# Editing a minibinder against a Pseudomonas peptidase C39 domain-containing protein

Our target is a peptidase C39 domain-containing protein from Pseudomonas: MPKTPMIRQTTSNGCAWACIQMILCSHSFEPTLHLPIIPKKITDGIKKVSIRDLSSTFRLYGLRVRSWWLHEHELKNLTLPSIILFGKNHYAILVETNEQFSLIKDPRRGYLRISKTALDRLFGNIAIEILSNKTRQQSNRHS

Our starting minibinder: MTNEEAKKVAVEFLEKNKDEFVRPLDFYRENYIDDDGDDLDLDFSSMEVRWLFDPDSGEDYFLAIWKGLRFGIFIDDDGSYRLLYDDEDFDQ

Co-folded model of the target and the binder:
Amino acid sequence: MPKTPMIRQTTSNGCAWACIQMILCSHSFEPTLHLPIIPKKITDGIKKVSIRDLSSTFRLYGLRVRSWWLHEHELKNLTLPSIILFGKNHYAILVETNEQFSLIKDPRRGYLRISKTALDRLFGNIAIEILSNKTRQQSNRHS
Amino acid sequence: MTNEEAKKVAVEFLEKNKDEFVRPLDFYRENYIDDDGDDLDLDFSSMEVRWLFDPDSGEDYFLAIWKGLRFGIFIDDDGSYRLLYDDEDFDQ
Repeated sequence: MPKTPMIRQTTSNGCAWACIQMILCSHSFEPTLHLPIIPKKITDGIKKVSIRDLSSTFRLYGLRVRSWWLHEHELKNLTLPSIILFGKNHYAILVETNEQFSLIKDPRRGYLRISKTALDRLFGNIAIEILSNKTRQQSNRHS
Repeated sequence: MTNEEAKKVAVEFLEKNKDEFVRPLDFYRENYIDDDGDDLDLDFSSMEVRWLFDPDSGEDYFLAIWKGLRFGIFIDDDGSYRLLYDDEDFDQ
């Protein structure tokens, strides 16, 4: 049962890389043992990292990725931990959310416990859901 | 639901809520397609639609293919919606 560690960004644009590391650890990937080649534009924290680059990075590790536009009240339905747009142009990890509070691992500010109202105000409508790599049962539906 | 029926439902929903879709679709273009084109012409008549099932959530949804964009539309019971921008399972 791996837990999501708290990892801080080391540069002003390093939030994406910090979030990637936290998520990879929660999926039992150890940085020293599993080192796919990740582009330097993602790891060096110089430029902002796009949602597409985030998604592509997780796919290098064989993880499924789903990117959503949704409202704050829909976050409770996602597989957590997830990456969220938190404030303007900033990524953070949503670890837990319920009717009373949300737990956020923010590369800039650290581990946060915030109210539902605060999350609703700060959430930028974008969530990146990372799922374990498992065979899922599919059904084709034609109505 | 047939795909023809699904197209009718999805297009009507998008037309009814057109103003609400400007920002989500522009965000998708900017961040997934890297498209520097002009503002979207929100004419959804050319949209292709498939009625699909999402086993992760247990929900039916509409896969929309429109002007180079490919996204899932999930319509909730209260009339609100969610968009799924990026799912490997859409169509490999």

Every structure here is computed, and every verdict on binding comes from those models, with nothing measured.

## Aspartate 89 to asparagine

We begin with binder aspartate 89 to asparagine, and the predicted effect is favorable for binding. This loop residue gives up salt bridges to the target's Arg64 and Arg136 and now just grazes Arg64. That hardly explains a gain, though binder Asp34 does pick up a salt bridge to target Arg52. This variant becomes the running best.

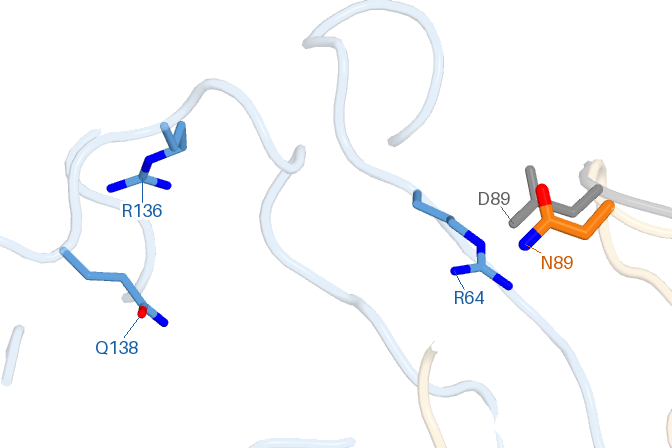
Aspartate 89 to asparagine, with the old side chain gray, the new one orange, and target Arg64, Arg136 and Gln138 blue. Each close-up shows one of several predicted models, with close polar atoms joined by dashes; the description keeps to bonds found in a majority of the models.

## Leucine 83 to tryptophan

With leucine 83 to tryptophan, predicted binding is far worse. This position, on the binder's fourth strand, keeps its backbone hydrogen bond to target Trp69, and the new ring adds packing there. But binder Asp34 loses target Arg52, so perhaps the bulk disturbs the wider fit. Leucine stays.

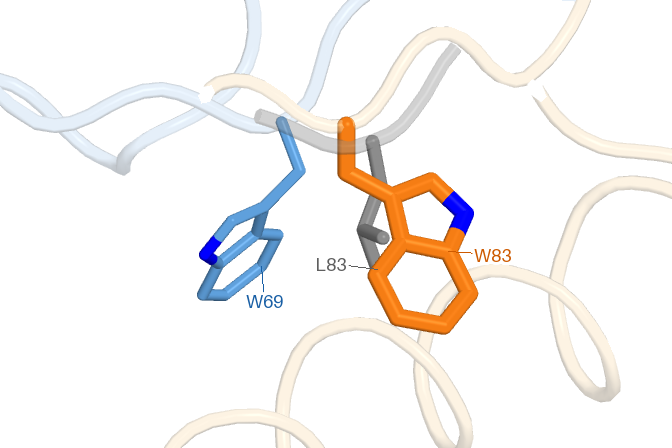
Leucine 83 to tryptophan, beside target Trp69.

## Aspartate 87 to leucine

Should the binder carry aspartate 87 to leucine, its affinity is expected to fall. The loop aspartate forms salt bridges with target Arg64 and Arg66, while leucine makes no lasting contact. Those arginines probably want a negative partner, and we keep the aspartate.

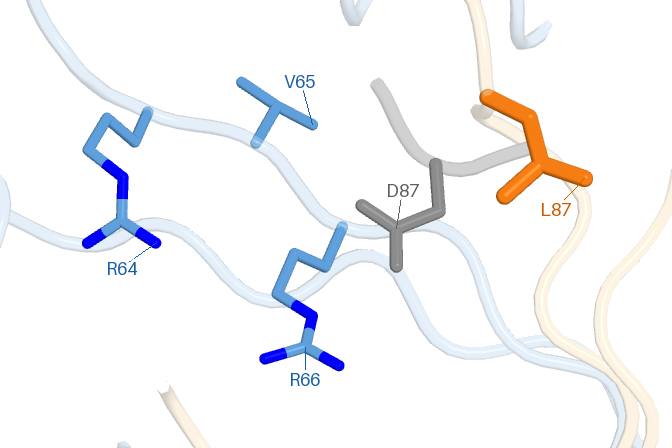
Aspartate 87 to leucine, with target Arg64, Val65 and Arg66.

## Proline 24 to methionine and tyrosine 32 to serine

Honestly, proline 24 to methionine with tyrosine 32 to serine looks like a big step backward in the model. Both sit in the binder's first helix. Methionine rests on target Trp69 as proline does, but serine abandons the tyrosine's packing on target Ile51 and Arg52 and its hydrogen bonds to Arg52 and Ser67. I suspect the missing ring, though the edits come together. We keep neither.

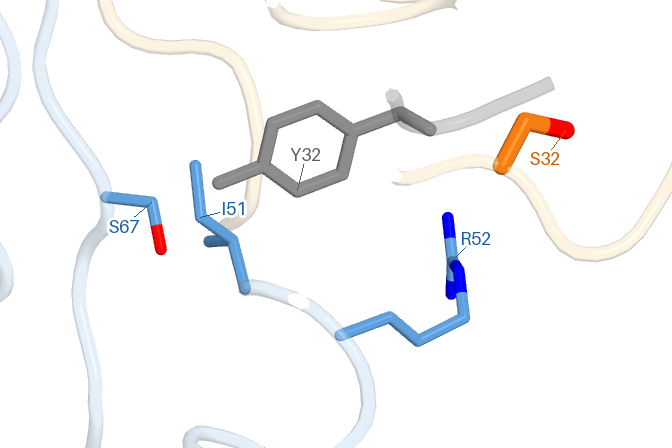
Tyrosine 32 to serine, with target Ile51, Arg52 and Ser67.

## Phenylalanine 74 to tyrosine and tyrosine 85 to methionine

For phenylalanine 74 to tyrosine with tyrosine 85 to methionine, the predicted effect is unfavorable. On the binder's third strand, either ring at 74 lies against target Trp68. On the fourth, methionine retains the backbone bond to target Ser67 and contact with Trp69, but trades packing on Ser67 for Trp68. Either edit could be responsible, and both are dropped.

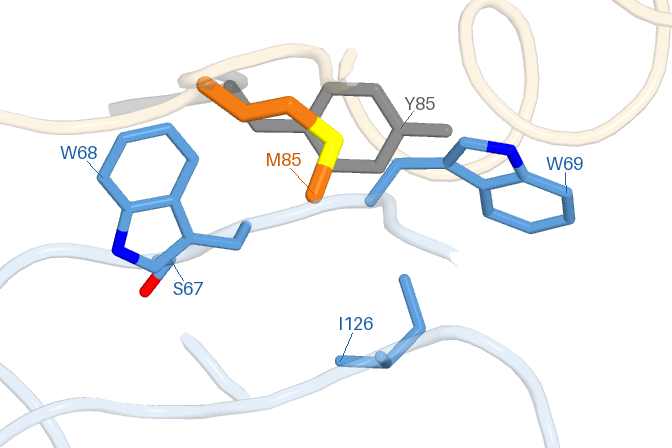
Tyrosine 85 to methionine, with target Ser67, Trp68, Trp69 and Ile126.

## Leucine 84 to isoleucine and tyrosine 85 to methionine

Under leucine 84 to isoleucine and tyrosine 85 to methionine, modelled binding is worse. Isoleucine covers target Arg66 and Trp68 just as leucine does, and methionine again shifts toward Trp68. The shared methionine suggests that a flexible chain replaces the ring poorly. The running best stands.

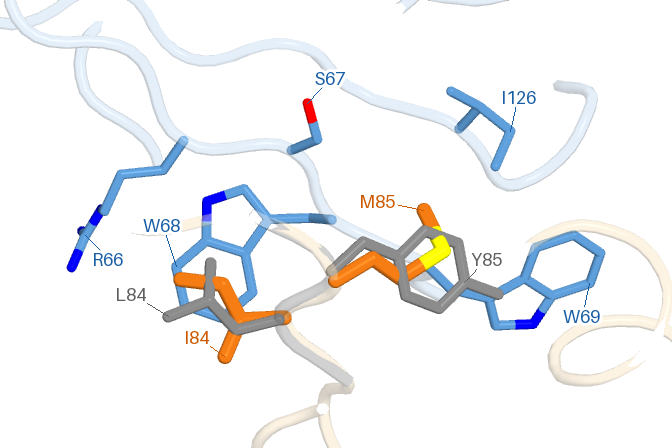
Leucine 84 to isoleucine and tyrosine 85 to methionine, with target Arg66, Ser67, Trp68 and Trp69.

## Arginine 82 to lysine and aspartate 86 to lysine

Give the binder's fourth strand arginine 82 to lysine and aspartate 86 to lysine, and predicted affinity holds about steady. Lys82 still leans on target Trp68 and Leu70, and forms a salt bridge with Glu74. Lys86 loses the aspartate's bonds to target Arg59 and Ser67. The binder shifts, and its Asp87 leaves target Arg64 and Arg66 for Arg59, perhaps compensating. Neither edit carries forward.

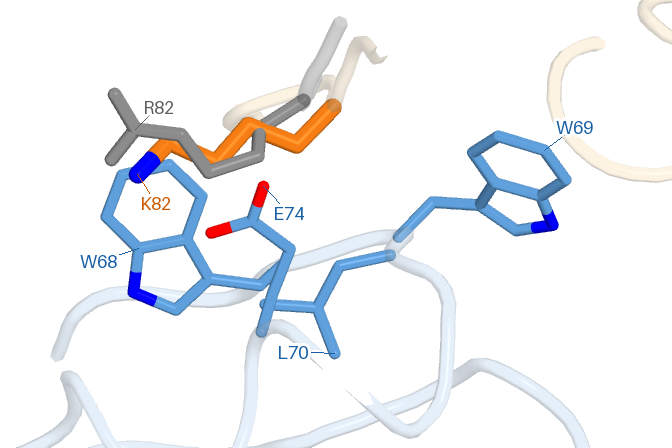
Arginine 82 to lysine, with target Trp68, Trp69, Leu70 and Glu74.

## Aspartate 26 to lysine and tyrosine 85 to phenylalanine

Aspartate 26 to lysine with tyrosine 85 to phenylalanine looks like an improvement in the model. Helix position 26 has no lasting target contact either way. Phe85 preserves the tyrosine's contacts with target Ser67 and Trp69 and adds Ile126. Shedding the hydroxyl plausibly suits that greasy neighbor, though the lysine may contribute too. Both edits join the running best.

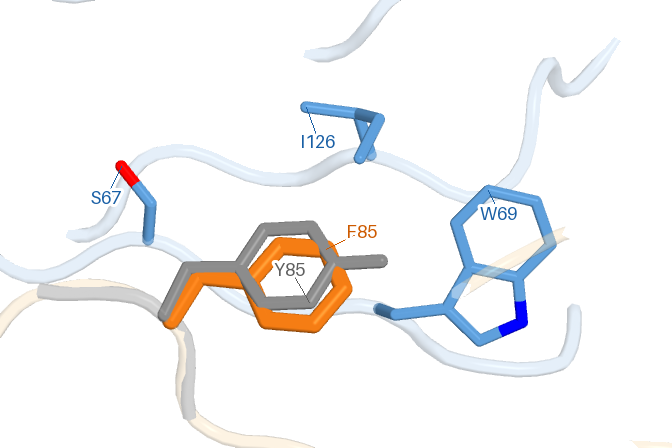
Tyrosine 85 to phenylalanine, with target Ser67, Trp69 and Ile126.

## Tyrosine 81 to phenylalanine

For tyrosine 81 to phenylalanine, the predicted effect is roughly neutral. This fourth-strand tyrosine only brushes target Trp69 and His71, and phenylalanine only brushes His71 and Glu74. The hydroxyl seems to matter little here, and tyrosine stays.

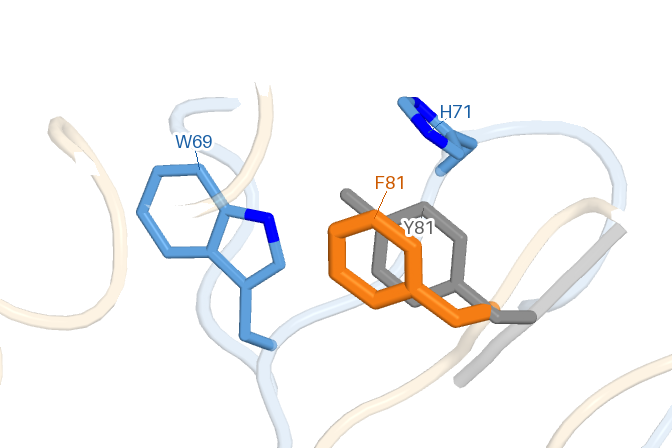
Tyrosine 81 to phenylalanine, with target Trp69 and His71.

## Tyrosine 81 to phenylalanine and leucine 83 to isoleucine

Under tyrosine 81 to phenylalanine plus leucine 83 to isoleucine, predicted binding is worse. Phe81 now settles against target Trp69, while Ile83 keeps the backbone bond but loses the packing that leucine makes there in the running best. Since the edit at 81 is neutral alone, isoleucine is the likely cause. We discard the pair.

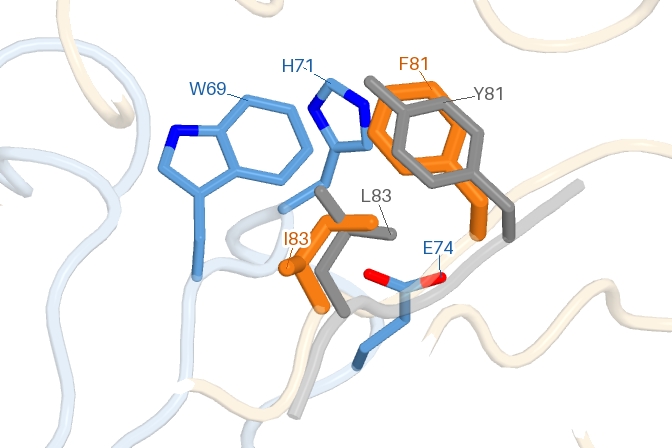
Tyrosine 81 to phenylalanine and leucine 83 to isoleucine, with target Trp69, His71 and Glu74.

## Phenylalanine 85 to isoleucine

Should the binder carry phenylalanine 85 to isoleucine, its computed affinity falls. Isoleucine holds on to target Ser67 but exchanges Trp69 and Ile126 for Trp68. A short, branched side chain apparently cannot span what the ring does, so phenylalanine remains.

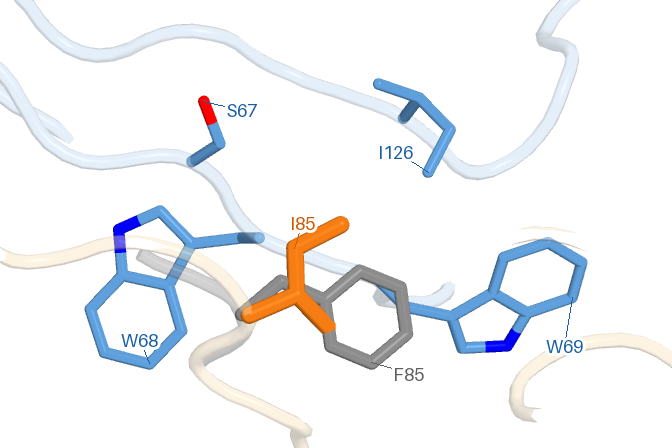
Phenylalanine 85 to isoleucine, with target Ser67, Trp68, Trp69 and Ile126.

## Leucine 83 to histidine

Frankly, leucine 83 to histidine looks like a large predicted setback. Histidine retains the backbone bond and packing with target Trp69, yet binder Asp34, Arg82 and Asp87 lose salt bridges to target Arg52, Glu74 and Arg66, respectively. As with tryptophan, a rigid ring may unsettle the fit. We keep leucine.

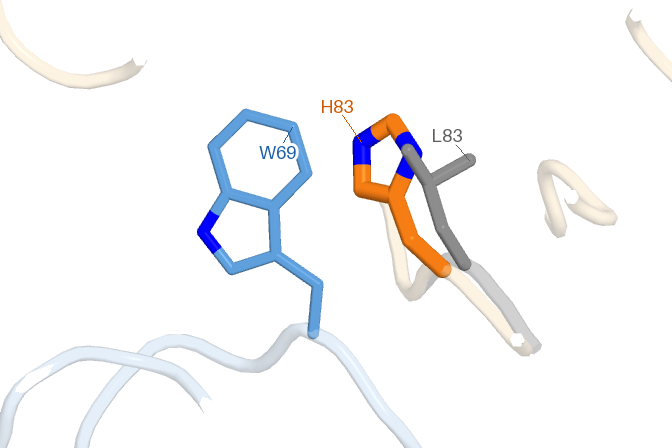
Leucine 83 to histidine, beside target Trp69.

## Phenylalanine 85 to leucine

Phenylalanine 85 to leucine comes out as unfavorable for predicted binding. The backbone bond survives, and leucine touches target Trp68 and Trp69, but packing on Ser67 and Ile126 disappears. Being hydrophobic seems insufficient without the ring's shape, and phenylalanine stays.

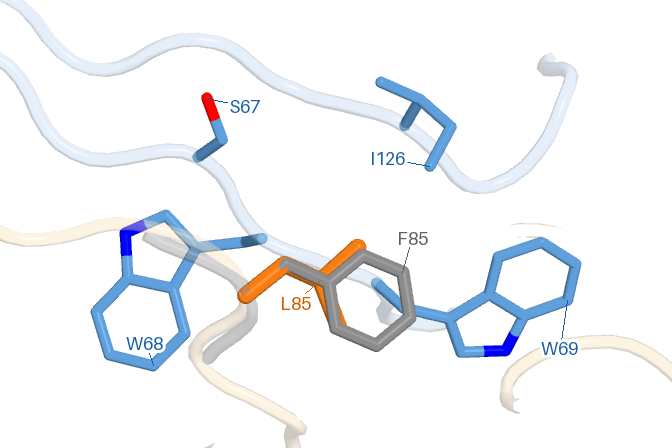
Phenylalanine 85 to leucine, with target Ser67, Trp68, Trp69 and Ile126.

## Arginine 23 to lysine and leucine 83 to isoleucine

With arginine 23 to lysine and leucine 83 to isoleucine, modelled binding is far worse. Lysine, in the first helix, lies on target Trp69 as arginine does, but binder Ile83 and Phe27 both stop packing there. Thinner coverage of that tryptophan may explain the drop, though we cannot divide the blame. Neither edit is kept.

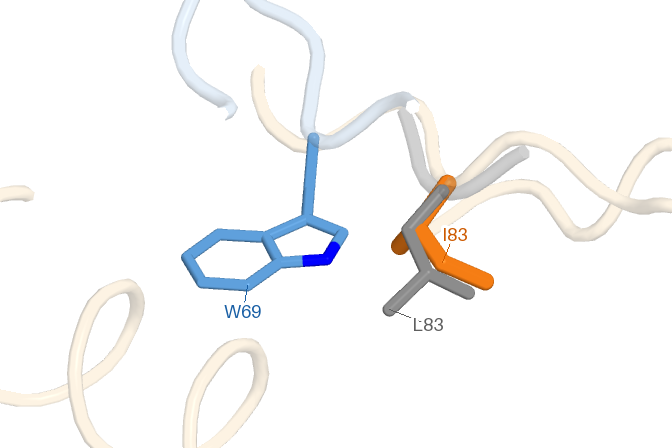
Leucine 83 to isoleucine, beside target Trp69.

## Proline 24 to phenylalanine

Should the binder carry proline 24 to phenylalanine, its expected affinity barely moves. Both residues rest on target Trp69. Binder Glu20 gains hydrogen bonds to target Trp69 and His71 while binder Asp34 loses its salt bridge, changes that may cancel. Proline stays.

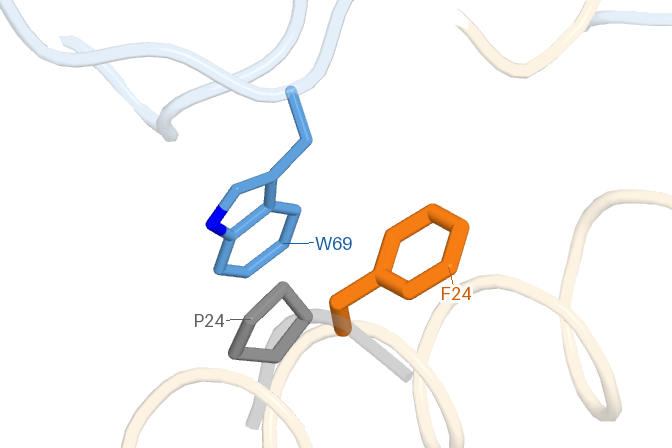
Proline 24 to phenylalanine, beside target Trp69.

## Aspartate 76 to serine and leucine 83 to isoleucine

Aspartate 76 to serine with leucine 83 to isoleucine looks like a step backward in the prediction. Serine removes a third-strand negative charge near target Glu74, which ought to ease repulsion. But binder Asp78 now approaches that glutamate, and Ile83 again loses packing on target Trp69. Either could offset any relief, and the running best holds.

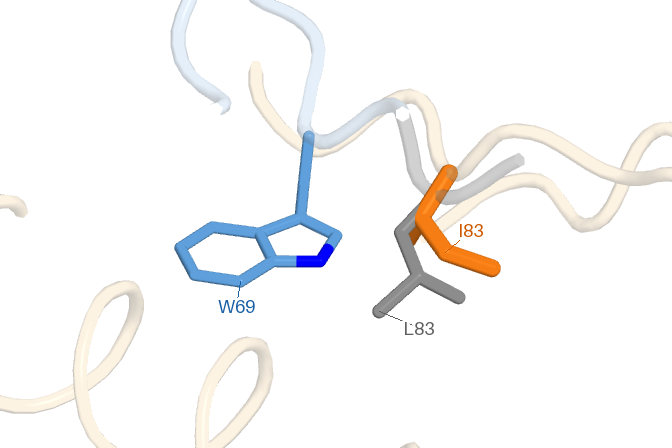
Leucine 83 to isoleucine, with target Trp69.

## Phenylalanine 62 to leucine and leucine 83 to isoleucine

For phenylalanine 62 to leucine with leucine 83 to isoleucine, the computed effect is unfavorable. Position 62, on the second strand, has no lasting target contact either way. Here Ile83 does pack on target Trp69, so losing that contact cannot be the whole story. Binder Asp87 stops packing on target Arg66, but the contacts explain little. We drop both.

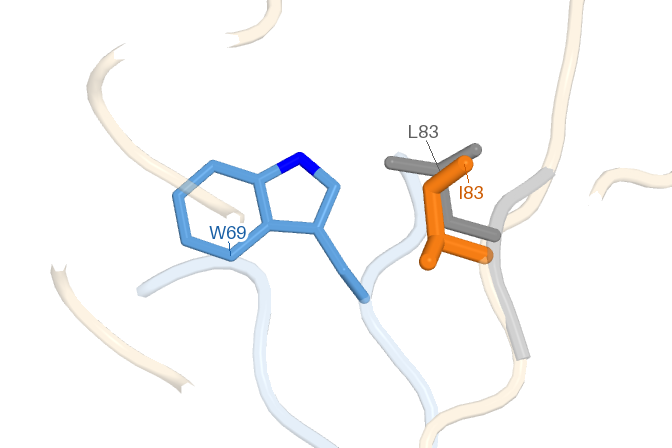
Leucine 83 to isoleucine, next to target Trp69.

## Aspartate 34 to tyrosine and leucine 83 to isoleucine

Under aspartate 34 to tyrosine and leucine 83 to isoleucine, predicted binding is worse. Loop position 34 swaps its salt bridge with target Arg52 for packing and a hydrogen bond with Ser50. Ile83 retains its contacts with target Trp69, while binder Asp86 loses its salt bridge to target Arg59. The lost charge pairs, the isoleucine or both may be responsible, and neither edit stays.

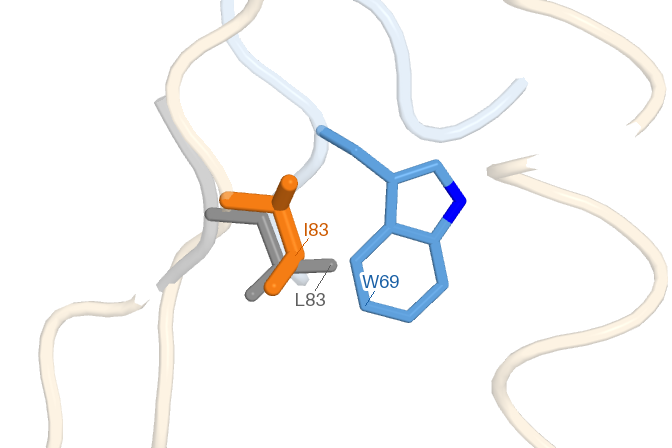
Leucine 83 to isoleucine, alongside target Trp69.

## Glutamate 59 to lysine and leucine 83 to isoleucine

Should the binder carry glutamate 59 to lysine and leucine 83 to isoleucine, its predicted affinity falls. Second-strand position 59 makes no lasting target contact with either charge, and Ile83 still sits against target Trp69. The contacts offer no clear cause, but the recurring isoleucine suggests that leucine's shape fits better. The running best is unchanged.

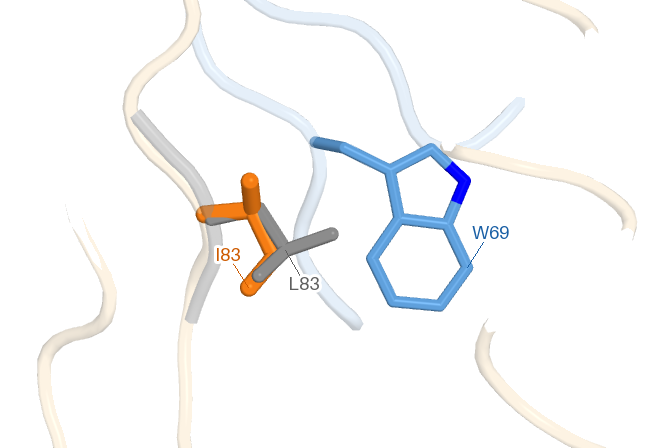
Leucine 83 to isoleucine, shown with target Trp69.

## What this target wants

The best design overall carries aspartate 89 to asparagine, aspartate 26 to lysine and tyrosine 85 to phenylalanine. It is predicted to bind far better than the start, with a confidently modelled interface.

Its sequence: MTNEEAKKVAVEFLEKNKDEFVRPLKFYRENYIDDDGDDLDLDFSSMEVRWLFDPDSGEDYFLAIWKGLRFGIFIDDDGSYRLLFDDENFDQ

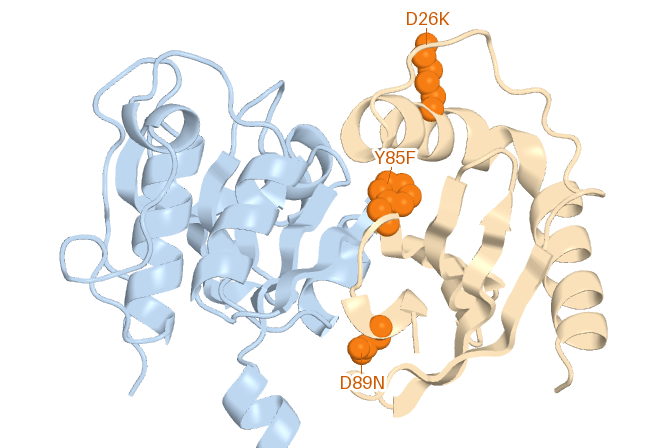
The final complex, with the target pale blue, the binder pale orange and the side chains that differ from the start as orange spheres.

The predictions favor a binder strand that pairs, backbone to backbone, with target Ser67 and Trp69. On it they prefer phenylalanine at 85, reaching target Trp69 and Ile126, and leucine at 83. Binder Phe74, Arg82 and Leu84 cover target Trp68, while the helix brings Arg23, Pro24 and Phe27 to Trp69 and Tyr32 to Ile51 and Ser67.

Around that core, binder aspartates 34, 54, 56, 86 and 87 meet the target's arginines. The models favor keeping the charge at 87, but prefer neutral asparagine at 89, so not every salt bridge earns its place. Positions 24 and 81 tolerate phenylalanine without gain.

What the predictions discourage is tryptophan or histidine at binder position 83, probably isoleucine there too, a non-aromatic side chain at 85, leucine at 87 and, less certainly, shrinking Tyr32.